Researcher: A lone glutamine stands among the largely hydrophobic side chains of this site on the target, a DUF523 domain-containing protein from Actinomycetota. The binder is a nanobody, numbered sequentially along its chain.

Target: MLVSACLLGVACNHKGLASATDAIAELGRRRRLVPVCPEVAGGLPTPRPAAEIQPDGTVRTAGGEDVTDAYQRGAAMAVSLARQMGVSEAVLKARSPSCGCHQVYDGTFGGTTVAGEGITARALRQAGVSVRSEEDLTEELSASLWPQTGRRYPEAPSGA

Starting nanobody: QVQLQESGGGLEQPGGSLRLSCATSGVTSGTYIIGWYRQAPGKQRELVATFLFGGIPYYADFVEGRFTISRDNAKNTVYLQMNGLRPEDTAVYYCHALVLLPRGPYPEEYWGQGTQVTVSS

Folding the sequences together gives this model.
């Protein structure tokens, strides 16, 4: 299963922080997790300016820099990784311009979301990968919808 | 130009040890994944161990704690320490890198020439 690396405790989001959750820690006890940070894989630094998808489909920073190519390269890396590792499922960071699978910010930097997909989330779905957010996973684990597999990963950090 | 060169293969007894080395060039700024695959005669190439993004080591299930991947960034070298060798570990071992080059539109795979590991039965 592919997972946004910041959800696994890797300090790689645009602020240079992690976004680890208890749901991802529990998933790591049951499934083998493969970390991906498409924005870093696409050549963006850590930390970096916040970016949002624009109405024309480009990705721009708050300062107006066009970072579309970096997002597209990172998406291609994520698809290649999924194929090489034989991964058919991904859990991606919600609302990210790369990883958002239900909603993304609307390009105004005003905190408003719209229905849509991040660049990597769309590329993975088009390649046949089932994409969910960490928020979907929290609901599914609470409802006991995830079957236990025979494979395991190292225990995820507690409380992070 | 990306190049990968393996060394350290050879003939060993069951339960013995080998250390494989992969000298790398042209990959230090663009490497996303680097690690080891193996191919036994008549079988498909399979993952053994790799560094994933964030430097997280990942091992195939058949490794069962016997192998350790490591690296020395000062020497641009990735290692596979192989302990508790078994006859079924007999294969050609390949260094593999997944690299996103600044000028390429998508990731590129690079493979070494391979190094033979033979474990007597």
């Amino acid at each position: 299963m592919l997972v946004s690396a910041c959800l696994l405790g890797v300090a790689c989001n645009h602020k240079g922080l992690a976004s680890a959750t208890d749901a991802i820690a529990e998933l790591g006890r049951r499934r083998r997790l493969v970390p991906v940070c498409p924005e870093v894989a696409g050549g963006l630094p850590t930390p970096r300016p916040a970016a949002e998808i624009q109405p024309d489909g480009t990705v721009r920073t708050a300062g107006g820099e066009d970072v579309t190519d970096a997002y597209q390269r990172g998406a291609a890396m994520a698809v290649s990784l999924a194929r090489q590792m034989g991964v058919s499922e991904a859990v991606l960071k919600a609302r990210s311009p790369s990883c958002g699978c239900h909603q993304v910010y609307d390009g105004t930097f005003g905190g408003t979301t719209v229905a849509g997909e991040g660049i990597t989330a769309r590329a993975l779905r088009q390649a046949g990968v089932s994409v969910r957010s960490e928020e979907d996973l929290t609901e599914e684990l609470s409802a006991s919808l995830w079957p236990q597999t025979g494979r395991r990963y190292p225990e995820a950090p507690s409380g992070a | 130009q990306v190049q990968l060169q393996e060394s350290g293969g050879g003939l060993e007894q069951p339960g013995g040890s080998l250390r494989l080395s992969c000298a790398t060039s042209g990959v230090t700024s663009g490497t996303y994944i680097i690690g080891w695959y193996r191919q036994a005669p008549g079988k498909q190439r399979e993952l053994v161990a790799t560094f994933l993004f964030g430097g997280i080591p990942y091992y195939a299930d058949f490794v069962e704690g016997r192998f350790t991947i490591s690296r020395d960034n000062a020497k641009n070298t990735v290692y596979l320490q192989m302990n508790g060798l078994r006859p079924e570990d007999t294969a050609v071992y390949y260094c593999h890198a997944l690299v996103l080059l600044p000028r390429g539109p998508y990731p590129e795979e690079y493979w070494g020439q391979g190094t033979q590991v033979t474990v007597s039965s």

Modeller: The structures and binding effects here are all inferred by computation, not observed. Each mutation is made in, and compared with, the best design so far, called the reference.

Researcher: What does Val99→Ile do in the binder's CDR3?

Modeller: It is computed to be neutral, so Val99 stays. Either side chain only grazes target Met77.

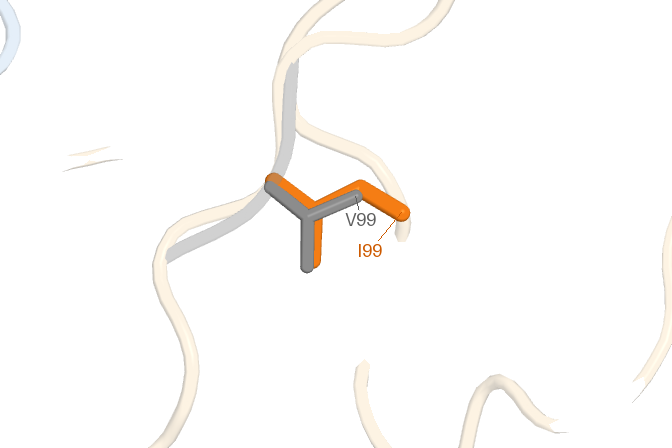
Val99→Ile, with the old side chain gray and the new orange; target residues, blue in close-ups, are too distant to appear here. Throughout, dashed lines are the polar contacts of just the one model drawn; the text counts only contacts that most of the models share.

Researcher: And Ile33→Tyr, in CDR1?

Modeller: That is computed to be unfavorable. Isoleucine rests against target Leu81, whereas the tyrosine variant cannot be placed reliably. The ring may be too bulky there.

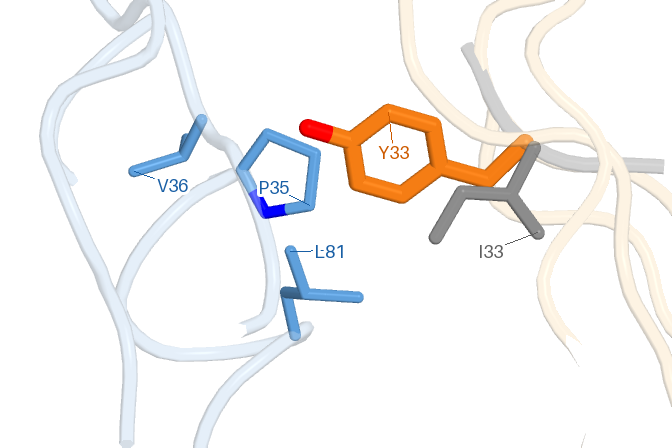
Ile33→Tyr with target Pro35, Val36 and Leu81.

Researcher: What about His96→Gln, in CDR3?

Modeller: Computed to be favorable, it becomes the reference. Histidine hardly reaches target Gln84, but glutamine hydrogen-bonds to it, as binder Tyr37 now does too. Binder Glu109 loses its bond to Gln84, and binder Leu100 leaves target Gly42. A flexible amide, able to both donate and accept, plausibly makes a better partner for the target's amide.

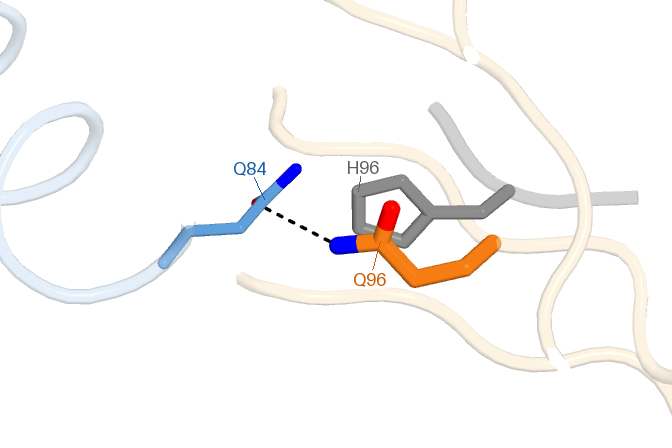
His96→Gln with target Gln84.

Researcher: How does Pro107→Leu fare, further along CDR3?

Modeller: It is computed to be strongly unfavorable. Proline lies against Ala76, Met77 and Ser80 on a target helix, and with leucine no dependable pose emerges. The compact ring may both fit that surface and shape the loop.

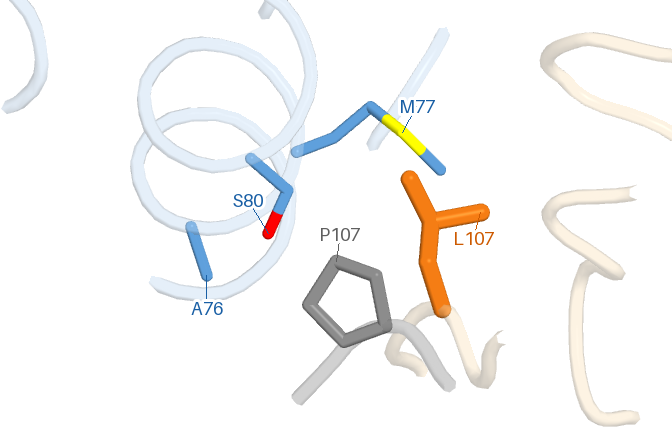
Pro107→Leu laid onto the reference pose, with target Ala76, Met77 and Ser80.

Researcher: And Leu100→Val, in the same loop?

Modeller: This trial is computed to be unfavorable. Valine keeps leucine's contact with target Arg73 and adds Met77, while binder Glu109 regains its bond to target Gln84. However, binder Leu101 loses a backbone hydrogen bond to Arg73, and binder Pro107 leaves target Ser80. The shorter side chain may pull the loop out of place.

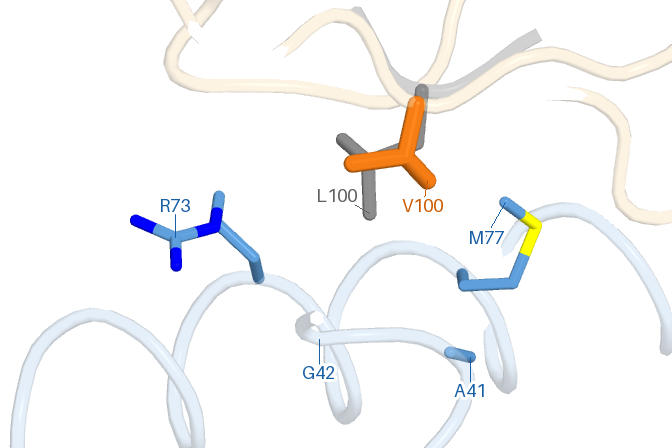
Leu100→Val with target Ala41, Gly42, Arg73 and Met77.

Researcher: What comes of Pro105→Gly, also in CDR3?

Modeller: The mutation is computed to be unfavorable. Proline skims target Arg73 and Ala76, glycine only Arg73. Elsewhere, binder Leu100 trades Arg73 for target Val40 and Ala41, and binder Phe53 gains target Val10. Binder Gln96 loses its bond to target Gln84, and binder Leu98 leaves target Ser80. Glycine's flexibility may let the loop drift.

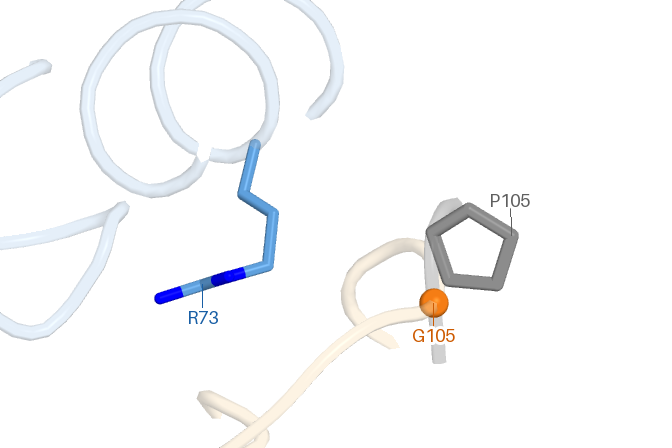
Pro105→Gly with target Arg73.

Researcher: What about Pro107→Met?

Modeller: Methionine is computed to be strongly unfavorable. Proline's fit against the target helix gives way to an uncertain pose, suggesting that even a pliable hydrophobic chain cannot replace the ring.

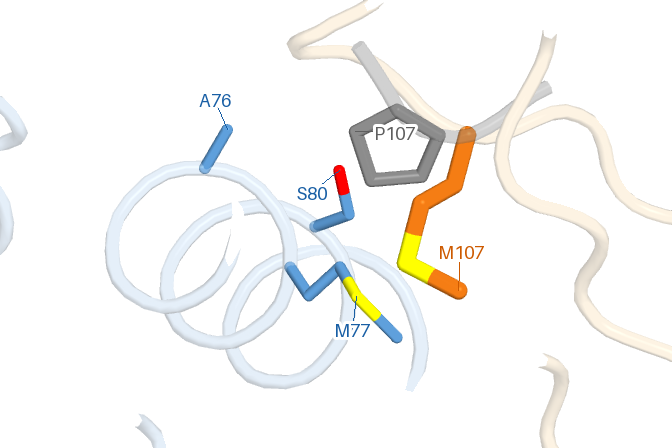
Pro107→Met with target Ala76, Met77 and Ser80.

Researcher: And Gln96→Thr?

Modeller: It is computed to be unfavorable, so Gln96 stays. Threonine is probably too short, as it only brushes target Gln84. The hydrogen bonds to Gln84 from this position and binder Tyr37 both disappear, although binder Tyr58 gains contact with target Val34.

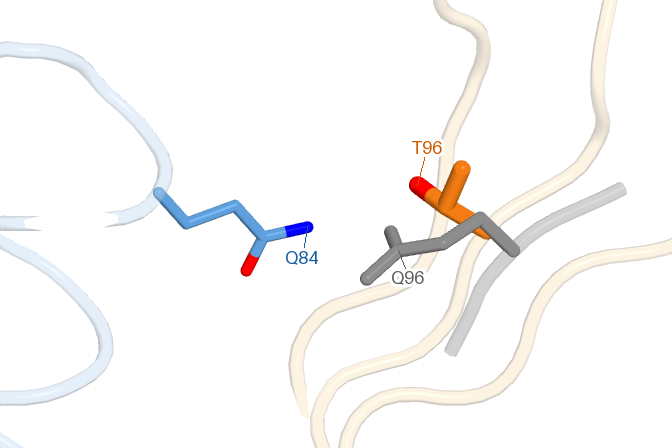
Gln96→Thr with target Gln84.

Researcher: What does Ser29→Gly do in CDR1?

Modeller: It is computed to be favorable and joins Gln96 in the reference. Neither residue holds a steady contact with the target. Binder Phe53, however, shifts from target Ala5, Cys37 and Val40 to Ala41, Met77 and Leu81. Any benefit seems indirect, perhaps because glycine lets neighboring loops settle differently.

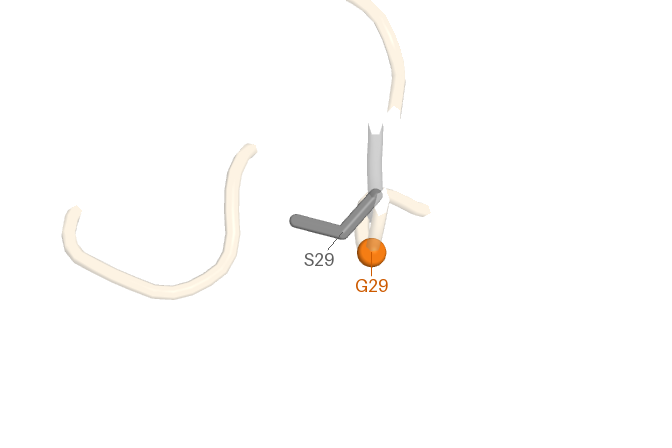
Ser29→Gly, with no target residue near enough to draw.

Researcher: How does Leu100→Ile compare?

Modeller: That swap is computed to be strongly unfavorable. Leucine lies against target Arg73 and Met77, while isoleucine meets Ala41 instead. Binder Thr31 loses its hydrogen bond and packing with Ala41, and binder Phe53 leaves target Pro35. Binder Tyr32 moves onto target Ala41 and Met77 and bonds to the Cys37 backbone. Like valine, isoleucine branches next to the backbone, which this position may tolerate poorly.

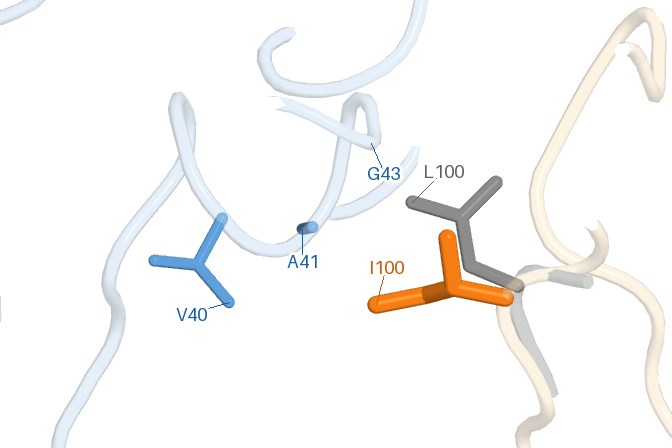
Leu100→Ile, the old binder laid onto the new pose, with target Val40, Ala41 and Gly43.

Researcher: And Pro105→Asp?

Modeller: The effect is computed to be neutral, and proline stays. Proline grazes target Arg73, and aspartate grazes Arg73 and Ala76 without forming a salt bridge. The ring itself thus seems dispensable here.

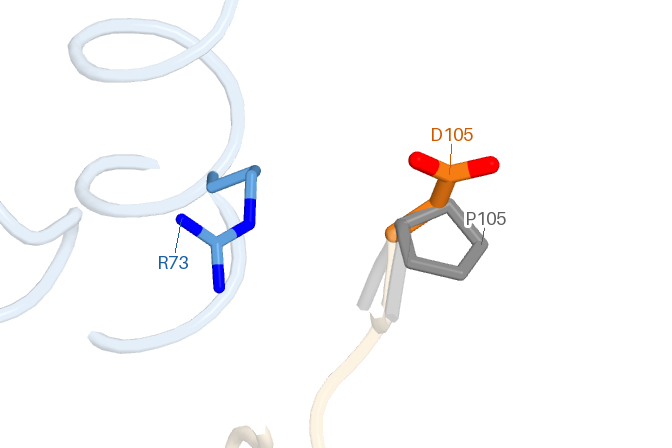
Pro105→Asp with target Arg73.

Researcher: What does Pro107→Leu do with Gly29 present?

Modeller: Again it is computed to be strongly unfavorable. Proline's packing on target Ala76, Met77 and Ser80 is replaced by no trustworthy arrangement.

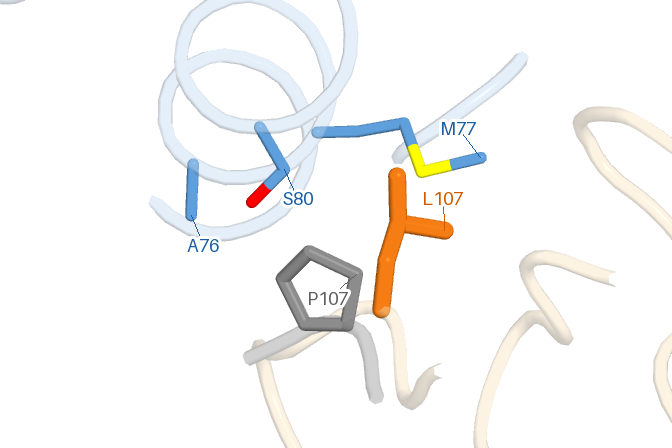
Pro107→Leu overlaid on the reference pose, with target Ala76, Met77 and Ser80.

Researcher: What about Glu109→Thr, in CDR3?

Modeller: This is computed to be favorable and enters the reference. Glutamate only brushes target Gln84 by now, and threonine has no lasting target contact. The contacts do not explain the gain.

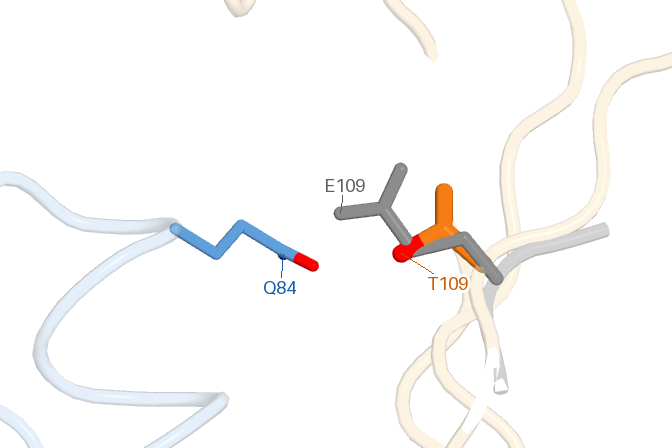
Glu109→Thr with target Gln84.

Researcher: And Pro105→Asp on that reference?

Modeller: Once more it is computed to be neutral and is not kept. Both residues merely skim target Arg73 and Ala76.

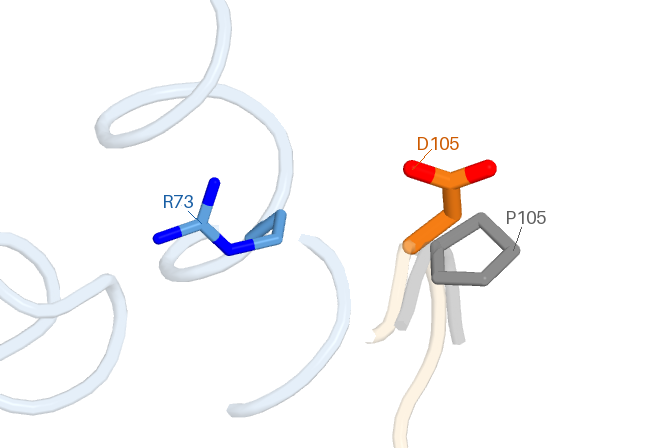
Pro105→Asp beside target Arg73.

Researcher: How does Val99→Leu fare?

Modeller: Leucine is computed to be strongly unfavorable. Neither residue steadily touches the target, yet binder Thr50, Phe53 and Leu100 lose contact with target Met85, Val36 and Met77, respectively. Since isoleucine is tolerated, branching next to the backbone may support the loop's shape here.

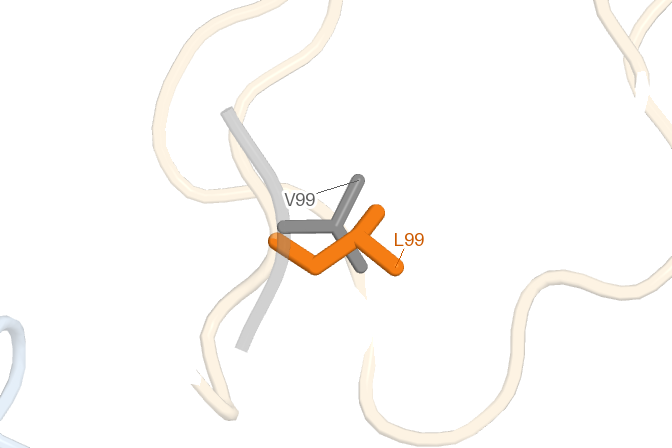
Val99→Leu, the old binder laid onto the new pose, with no target residue near enough to draw.

Researcher: What about Leu98→Arg, next to it?

Modeller: It is computed to be strongly unfavorable. Leucine nestles against target Met77, Ser80 and Leu81, and the arginine variant finds no convincing pose. Burying a long, charged side chain on this mostly nonpolar patch is probably costly.

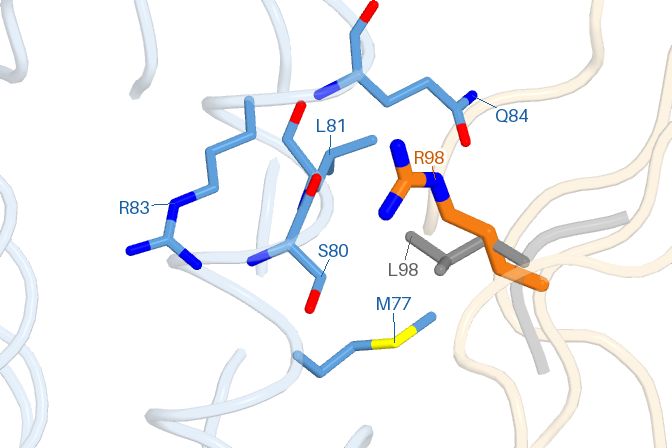
Leu98→Arg laid onto the reference pose, with target Met77, Ser80, Leu81, Arg83 and Gln84.

Researcher: And Leu100→Ile with Thr109 present?

Modeller: The trial is computed to be strongly unfavorable. Isoleucine retains target Met77 this time but still exchanges Arg73 for Ala41. Binder Tyr32 moves in as before, binder Thr31 again lets go of Ala41, and binder Thr50 leaves target Met85. Side-chain shape seems to matter here beyond hydrophobicity.

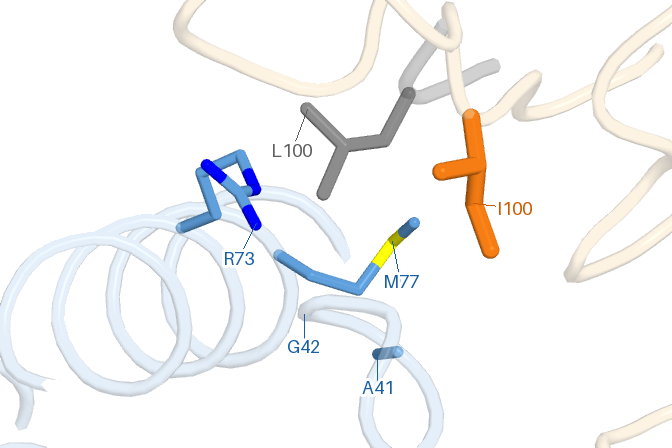
Leu100→Ile with target Ala41, Gly42, Arg73 and Met77.

Researcher: Which design is best overall?

Modeller: His96→Gln/Ser29→Gly/Glu109→Thr, which is computed to be strongly favorable relative to the start. Its interface is predicted with moderate confidence.

Final nanobody: QVQLQESGGGLEQPGGSLRLSCATSGVTGGTYIIGWYRQAPGKQRELVATFLFGGIPYYADFVEGRFTISRDNAKNTVYLQMNGLRPEDTAVYYCQALVLLPRGPYPETYWGQGTQVTVSS

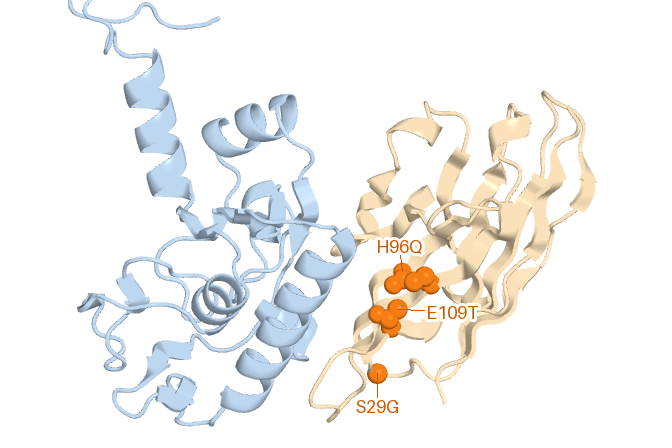
The final complex, with the target pale blue, the binder pale orange and the mutated side chains as orange spheres.

Researcher: So what does this target want from a binder?

Modeller: The predictions favor closely fitted hydrophobic side chains with polar anchors around them. Binder Leu98, Leu100 and Pro107 cover the target helix around Met77, while binder Ile33, Leu47 and Thr50 meet its Leu81 or Met85. Binder Leu52, Phe53 and Ile56 cover the target strand around Pro35.

The modelled anchors pair binder Gln96 with target Gln84, and binder Thr31 with the target's Ala41 backbone. Target Arg32 takes a salt bridge from binder Asp61 and a backbone hydrogen bond from binder Tyr59, while target Arg73 bonds to the binder backbone at Leu101 and Gly104.

Away from direct contact, the predictions favor glycine at binder position 29, threonine at 109, and valine or isoleucine over leucine at 99. They disfavor tyrosine at 33, histidine or threonine at 96, arginine at 98, valine or isoleucine at 100, glycine at 105, and longer hydrophobic chains in place of Pro107.